How does a small protein grip an exposed strand whose backbone needs hydrogen-bond partners, whose side chains are greasy, and whose neighbours carry charge? That is the problem posed by this site on a bacterial member of the universal stress protein family. Every structure and binding outcome here comes from computation, with nothing measured in the lab.

The target: MFERILYPTDFSDVSKKAMGYVKQLKDAGAKEVTVLHVIDERSLTGSVHEVFIDFMAVENELRKIADEECGKLVAQFLEKGLNAKFRIEKGIPFLEILKVSKEEKSSIIVIGSHGKSNIEEMLLGSVSEAVIRKADQPVLVVKR

The starting 63-residue minibinder: MEIEKIAETPYAEAYLIRDEEDGEETKFVPAEFKNSDGEIIFQFYVPEELVEEFLEEAEVLLK

The predicted pose of the binder on its target:
């Protein structure tokens, strides 16, 4: 039941702990991982005091950064013996995670307990909580 | 709240944690895997319909 991993990431330091699970997941049947980064579309819109930011240029820079970071993670998963690829999507994070999980026919979602902006000790962040509540497959939570 | 042990080794144990409170939030079951020191090794959230299949994998995950 763990053959096809979806690994959504915001490039926080959780990836080292996720790599620590690779052996156990492979022993349980994991064969491939899709690394997913979601560019939050809510961060690409807005006007403040009638001033518009060039959000296409911001998006292009975010895509460049995500491409580099996802490529590094894919290389690490490949080195650990999993087939690996990445996707970069734009949208509302939990919705895109659920959408991609169906497109890729993921059998497990591996997600961090909270994202970069969490400054308090929390068990679950808003994205991970929403994914847990709505996923059709097991969700493995990785804590910092 | 009901806690069911689903797998065990000399070094670790796995549990399903069921909340008996009615509500829409019973669509998934937390599963915790702990070492002998009580530290969580894995924390899963398993859709109710997949729990039986998940039980088959629990012992493998402890190894």
């Amino acid at each position: 039941m763990f053959e096809r991993i979806l690994y959504p990431t915001d490039f926080s330091d959780v990836s080292k702990k996720a790599m620590g699970y690779v052996k156990q997941l492979k022993d349980a049947g994991a064969k491939e991982v899709t690394v997913l980064h979601v560019i939050d579309e809510r961060s690409l819109t807005g006007s403040v005091h009638e001033v518009f930011i060039d959000f296409m240029a911001v998006e292009n820079e975010l895509r460049k950064i995500a491409d580099e970071e996802c490529g590094k993670l894919v290389a690490q998963f490949l080195e650990k013996g999993l087939n690996a690829k990445f996707r970069i999507e734009k949208g509302i994070p939990f919705l895109e995670i659920l959408k991609v999980s169906k497109e890729e026919k993921s059998s497990i979602i591996v997600i961090g307990s909270h994202g970069k902006s969490n400054i308090e000790e929390m068990l679950l962040g808003s994205v991970s909580e929403a994914v847990i509540r709505k996923a059709d497959q097991p969700v493995l939570v990785v804590k910092r | 709240m009901e806690i069911e042990k689903i797998a065990e080794t000399p070094y670790a144990e796995a549990y399903l944690i069921r909340d008996e409170e009615d509500g829409e939030e019973t669509k998934f079951v937390p599963a915790e895997f702990k070492n002998s020191d009580g530290e969580i090794i894995f924390q899963f959230y398993v859709p109710e319909e997949l729990v039986e299949e998940f039980l088959e994998e629990a012992e493998v995950l402890l190894k």

The binder's fourth strand pairs with the target, its Q43 and Y45 forming backbone hydrogen bonds with target V141 and V139. Binder F42 and F44 lean on target L140, while the binder's helix covers target M1, F2 and A28. This design is the current lead until a mutant outranks it.

What does F42W+F44A+Y45F+L50W do?

Result: a large predicted loss, with no reliable placement on the target. Three mutations alter aromatics on the pairing strand. Alanine removes the ring that met target F2 and L140, a plausible cost, though the bulky tryptophans could also contribute.

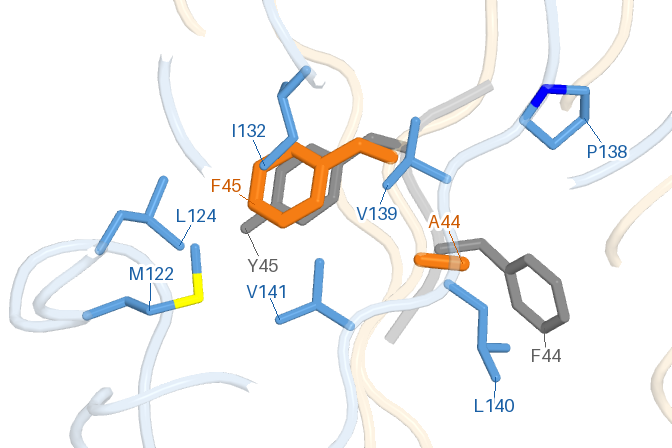
Y45F and F44A near target I132, L140 and V141, with old side chains gray, new ones orange and target residues blue. In every panel, a dashed line is a polar contact in that particular model; only those that persist from model to model count as bonds in the text.

How does A12V+D19E+F42Y fare?

Result: predicted affinity rises, and this becomes the current lead. Y42 keeps its ring against target Y21 and Q24 but leaves L140, while binder E57 gains a hydrogen bond to the target's M1 backbone. Positions 12 and 19, on the second strand, make no lasting contact, and no single mutation can be credited.

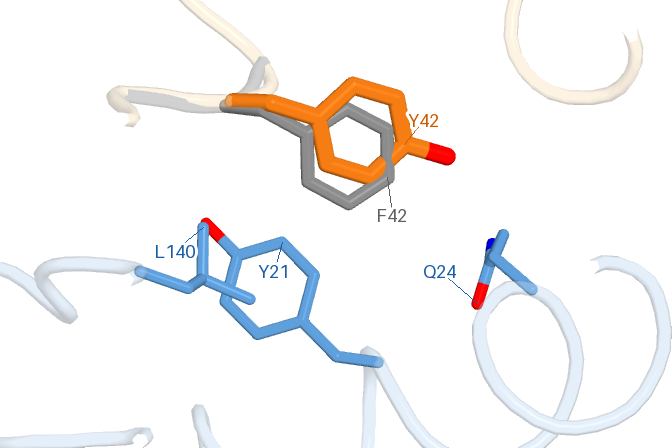
F42Y beside target Y21, Q24 and L140.

What about F28M+F54W+V60F?

Result: it ranks lower. On the third strand, M28 keeps target I132 but loses R133. In the helix, W54 adds target P138 and F60 loses target D27, so the extra bulk may be a poor trade.

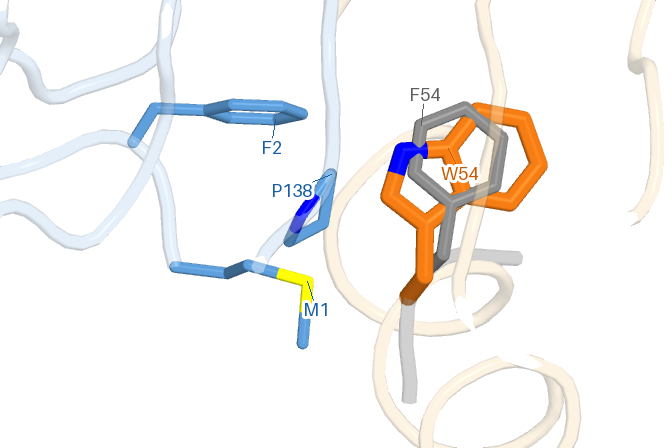
F54W with target M1, F2 and P138.

Where does F28H+E53P+L61A land?

Result: it scores far below the current lead. H28 hydrogen-bonds to the target backbone at I132 and A135 but gives up R133. P53 still touches target M1, though proline may strain the helix, and A61 meets target A28 in place of Q24.

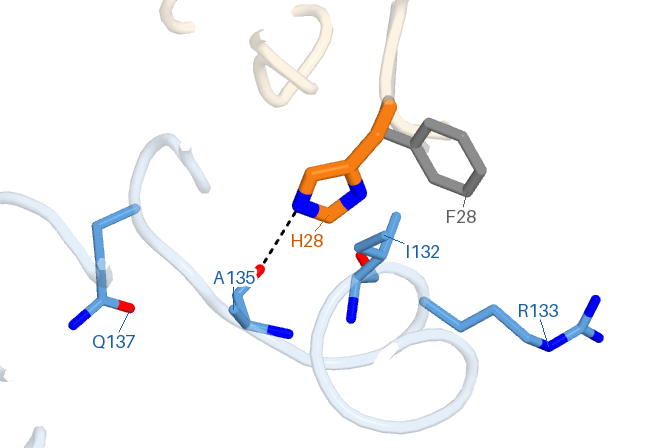
F28H among target I132, R133 and A135.

What happens with Y45R+P47Q+A58Y?

Result: predicted affinity falls steeply, and the binding position becomes uncertain. Y45 lay against target I132 and V141, and the loop residue P47 against target D136 through P138. Flexible polar replacements probably fit those surfaces less well than rings.

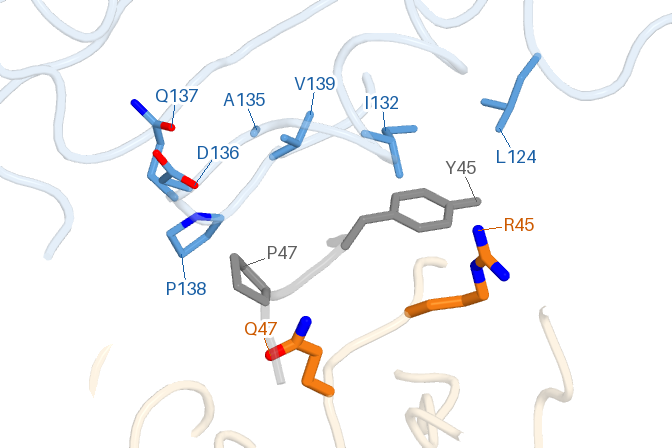
Y45R and P47Q, overlaid on the earlier pose, near target I132 and P138.

How about F44Y+V46I+E53F+F54Y?

Result: it ranks much lower and yields no trustworthy complex. F44 sat among target F2, I108 and L140, where a hydroxyl could be costly to bury. The other mutations enlarge side chains facing target M1, F2 and P138, so crowding is also possible.

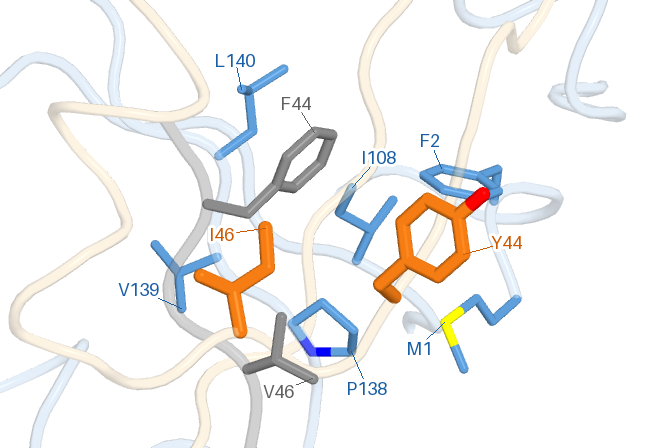
F44Y and V46I, overlaid on the earlier pose, near target I108, P138 and L140.

What comes of I41R+F44I+F54I+K63R?

Result: the predicted loss is large, leaving no dependable pose. Both phenylalanines touched target F2, one from the strand and one from the helix. Isoleucine is hydrophobic too, but may lack their reach.

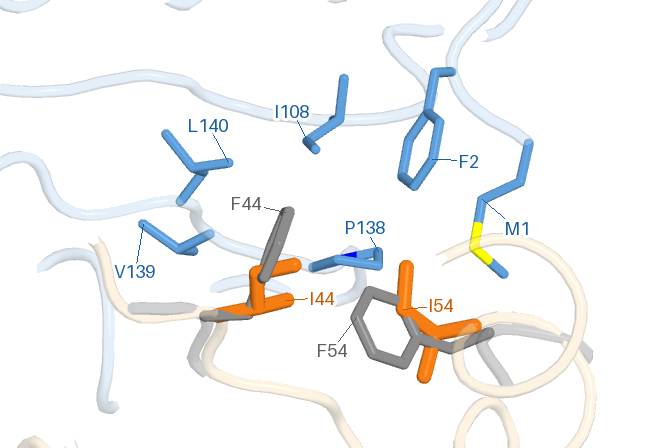
F44I and F54I with target F2, I108 and L140.

What is the effect of E21Y+T26I+D37K+Q43E?

Result: a predicted gain, and all four mutations are carried forward. E43 keeps its backbone pairing and adds a salt bridge to target K143. Binder Y21 now rests on target A130, R133 and K134, while I26 packs against that arginine and the inherited E19 forms a salt bridge with it. K37 has no steady partner. Matching and covering the positive residues probably helps, although the contributions cannot be separated.

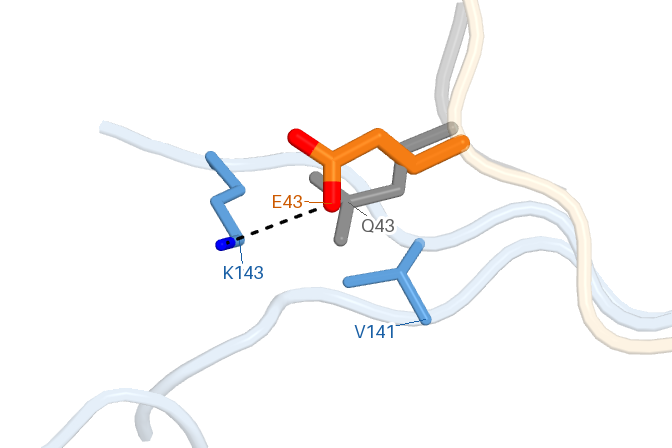
Q43E beside target V141 and K143.

How does M1P+E32L+K63Q compare?

Result: it scores above the current lead and replaces it. None of these binder positions holds a target contact before or after. Binder A58 settles against target F2, but the contacts do not clearly explain the improvement.

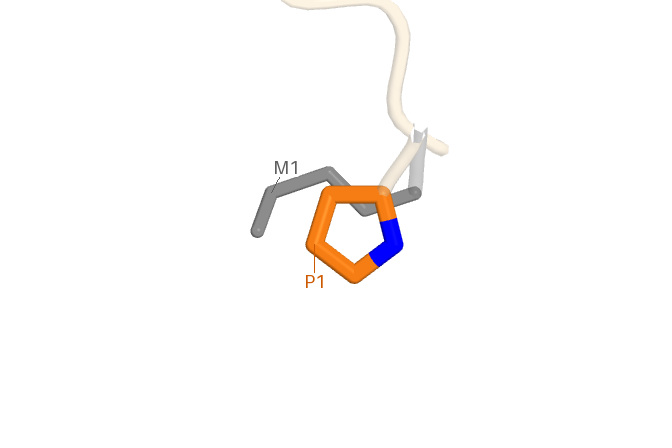
Binder M1P, with no target residue near enough to draw.

What does E19K+Y42E+P47A+L61M do?

Result: predicted affinity falls sharply, with no convincing arrangement of the pair. K19 puts a positive charge where glutamate paired with target R133, suggesting repulsion. E42 also removes the ring that covered target Y21 and L140.

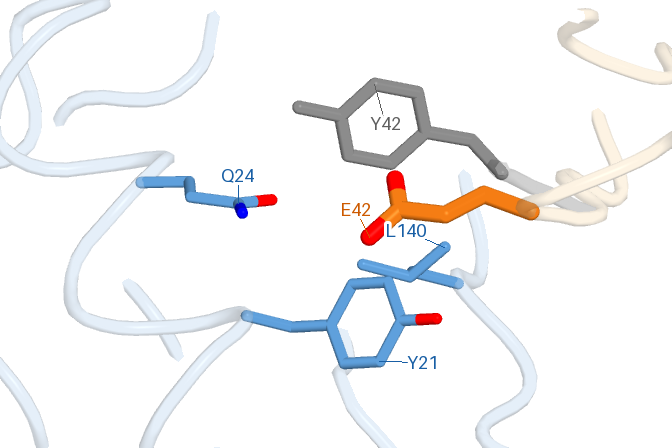
Y42E, overlaid on the earlier pose, near target Y21, Q24 and L140.

Where does I26F+E43M+F44L rank?

Result: far lower, and its contacts cannot be read reliably. Methionine cannot keep the salt bridge to target K143, and leucine may fill the space by target I108 and L140 less well than phenylalanine.

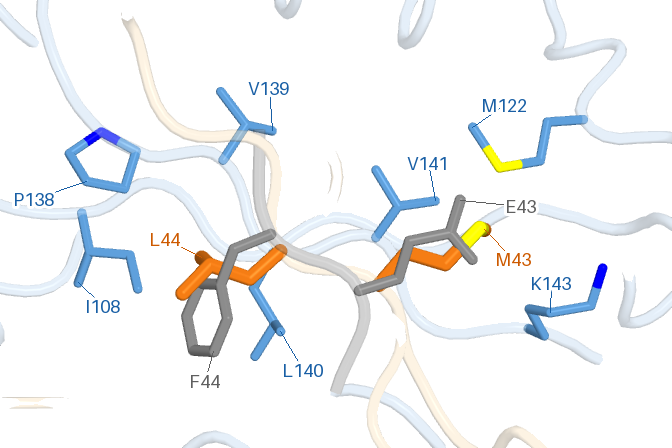
E43M and F44L with target I108, L140 and K143.

What about D22E+Y45E+L61A?

Result: a heavy predicted loss, with the complex unresolved. E45 brings charge to a position that faced the target's nonpolar I132 and V141, a likely mismatch. A61 also shortens a helix side chain that touched target A28.

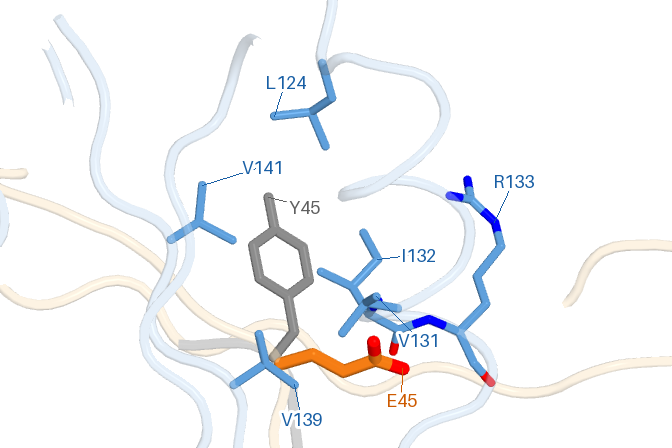
Y45E, overlaid on the earlier pose, near target I132 and V141.

How does Y21F+D22K+V46Q+E57S fare?

Result: it scores below the current lead. Binder F21 loses tyrosine's contacts with target A130, R133 and K134, perhaps through the missing hydroxyl or repulsion of neighbouring K22. Q46 still meets target P138, while S57 touches target M1 without the former hydrogen bond.

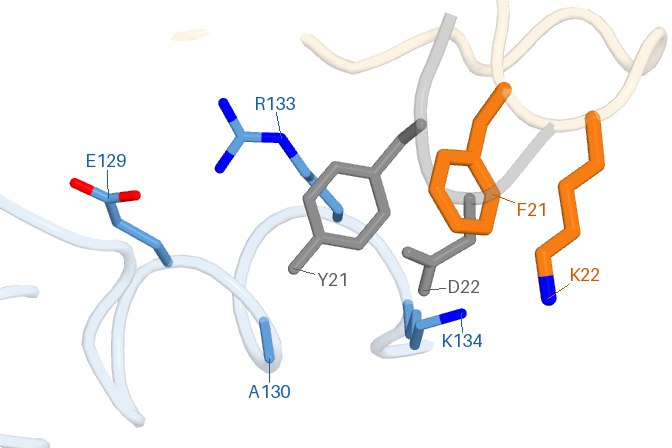
Binder Y21F and D22K near target A130, R133 and K134.

What happens with I41V+F44L+A58R+V60A?

Result: predicted affinity falls a long way, and no clear pose emerges. Position 44 again loses its ring, and arginine may be too large and polar for the spot where A58 met target F2.

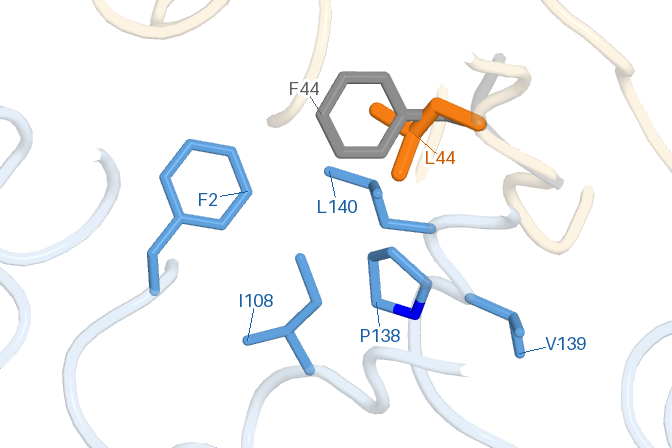
F44L among target F2, I108 and L140.

What comes of Y21E+F28L+E43F+E57K?

Result: the mutant ranks lower. F43 preserves the backbone pairing but loses the salt bridge to target K143. L28 still contacts target R133, which E21 only grazes, and K57 drops the hydrogen bond to target M1. Any of these losses could contribute.

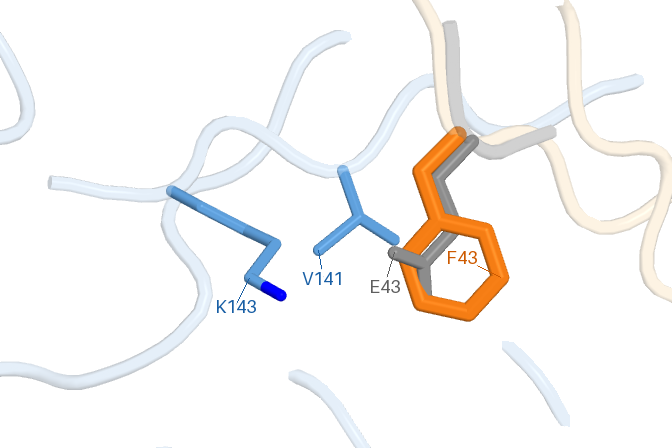
E43F beside target V141 and K143.

How does I26L+V46A+A58R compare?

Result: it scores far below the current lead and cannot be placed with confidence. L26 reshapes a side chain that met target R133, A46 trims one that met target P138, and R58 may again crowd target F2.

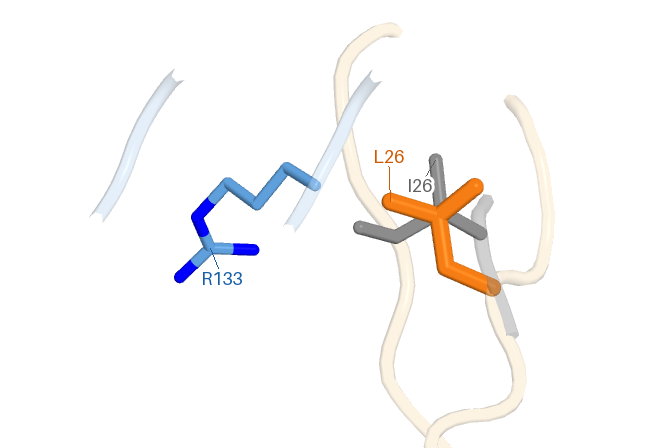
I26L next to target R133.

The best design combines A12V+D19E+F42Y, E21Y+T26I+D37K+Q43E and M1P+E32L+K63Q. It ranks far higher than the start, with a confidently modelled interface.

Its sequence: PEIEKIAETPYVEAYLIREEYDGEEIKFVPALFKNSKGEIIYEFYVPEELVEEFLEEAEVLLQ

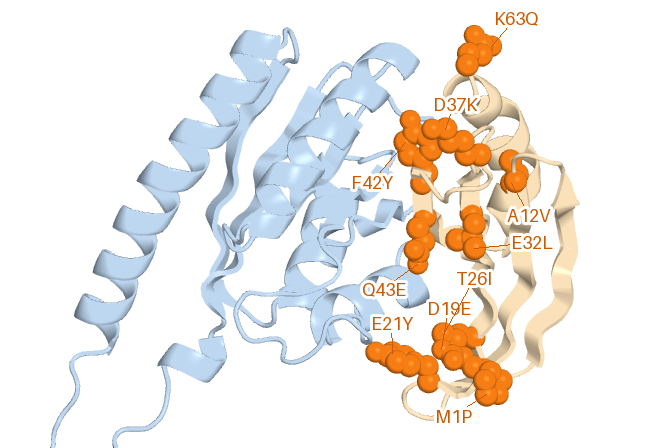
The final complex, with the target pale blue, the binder pale orange and side chains that differ from the start as orange spheres.

The predictions favor a binder strand paired with target V139 and V141, carrying aromatics at 42, 44 and 45, followed by V46 and P47. Around it, they favor glutamates at binder 19 and 43 to meet target R133 and K143, and binder Y21, I26 and F28 to cover the arginine. On the helix, F54, E57 and a small residue at 58 appear to suit target M1 and F2.

The warnings are inferences, since every mutation came with others. The predictions argue against replacing binder F44, even with leucine or tyrosine, putting charge at 42 or 45, placing bulk at 58, or removing the acids that face the target's positive side chains.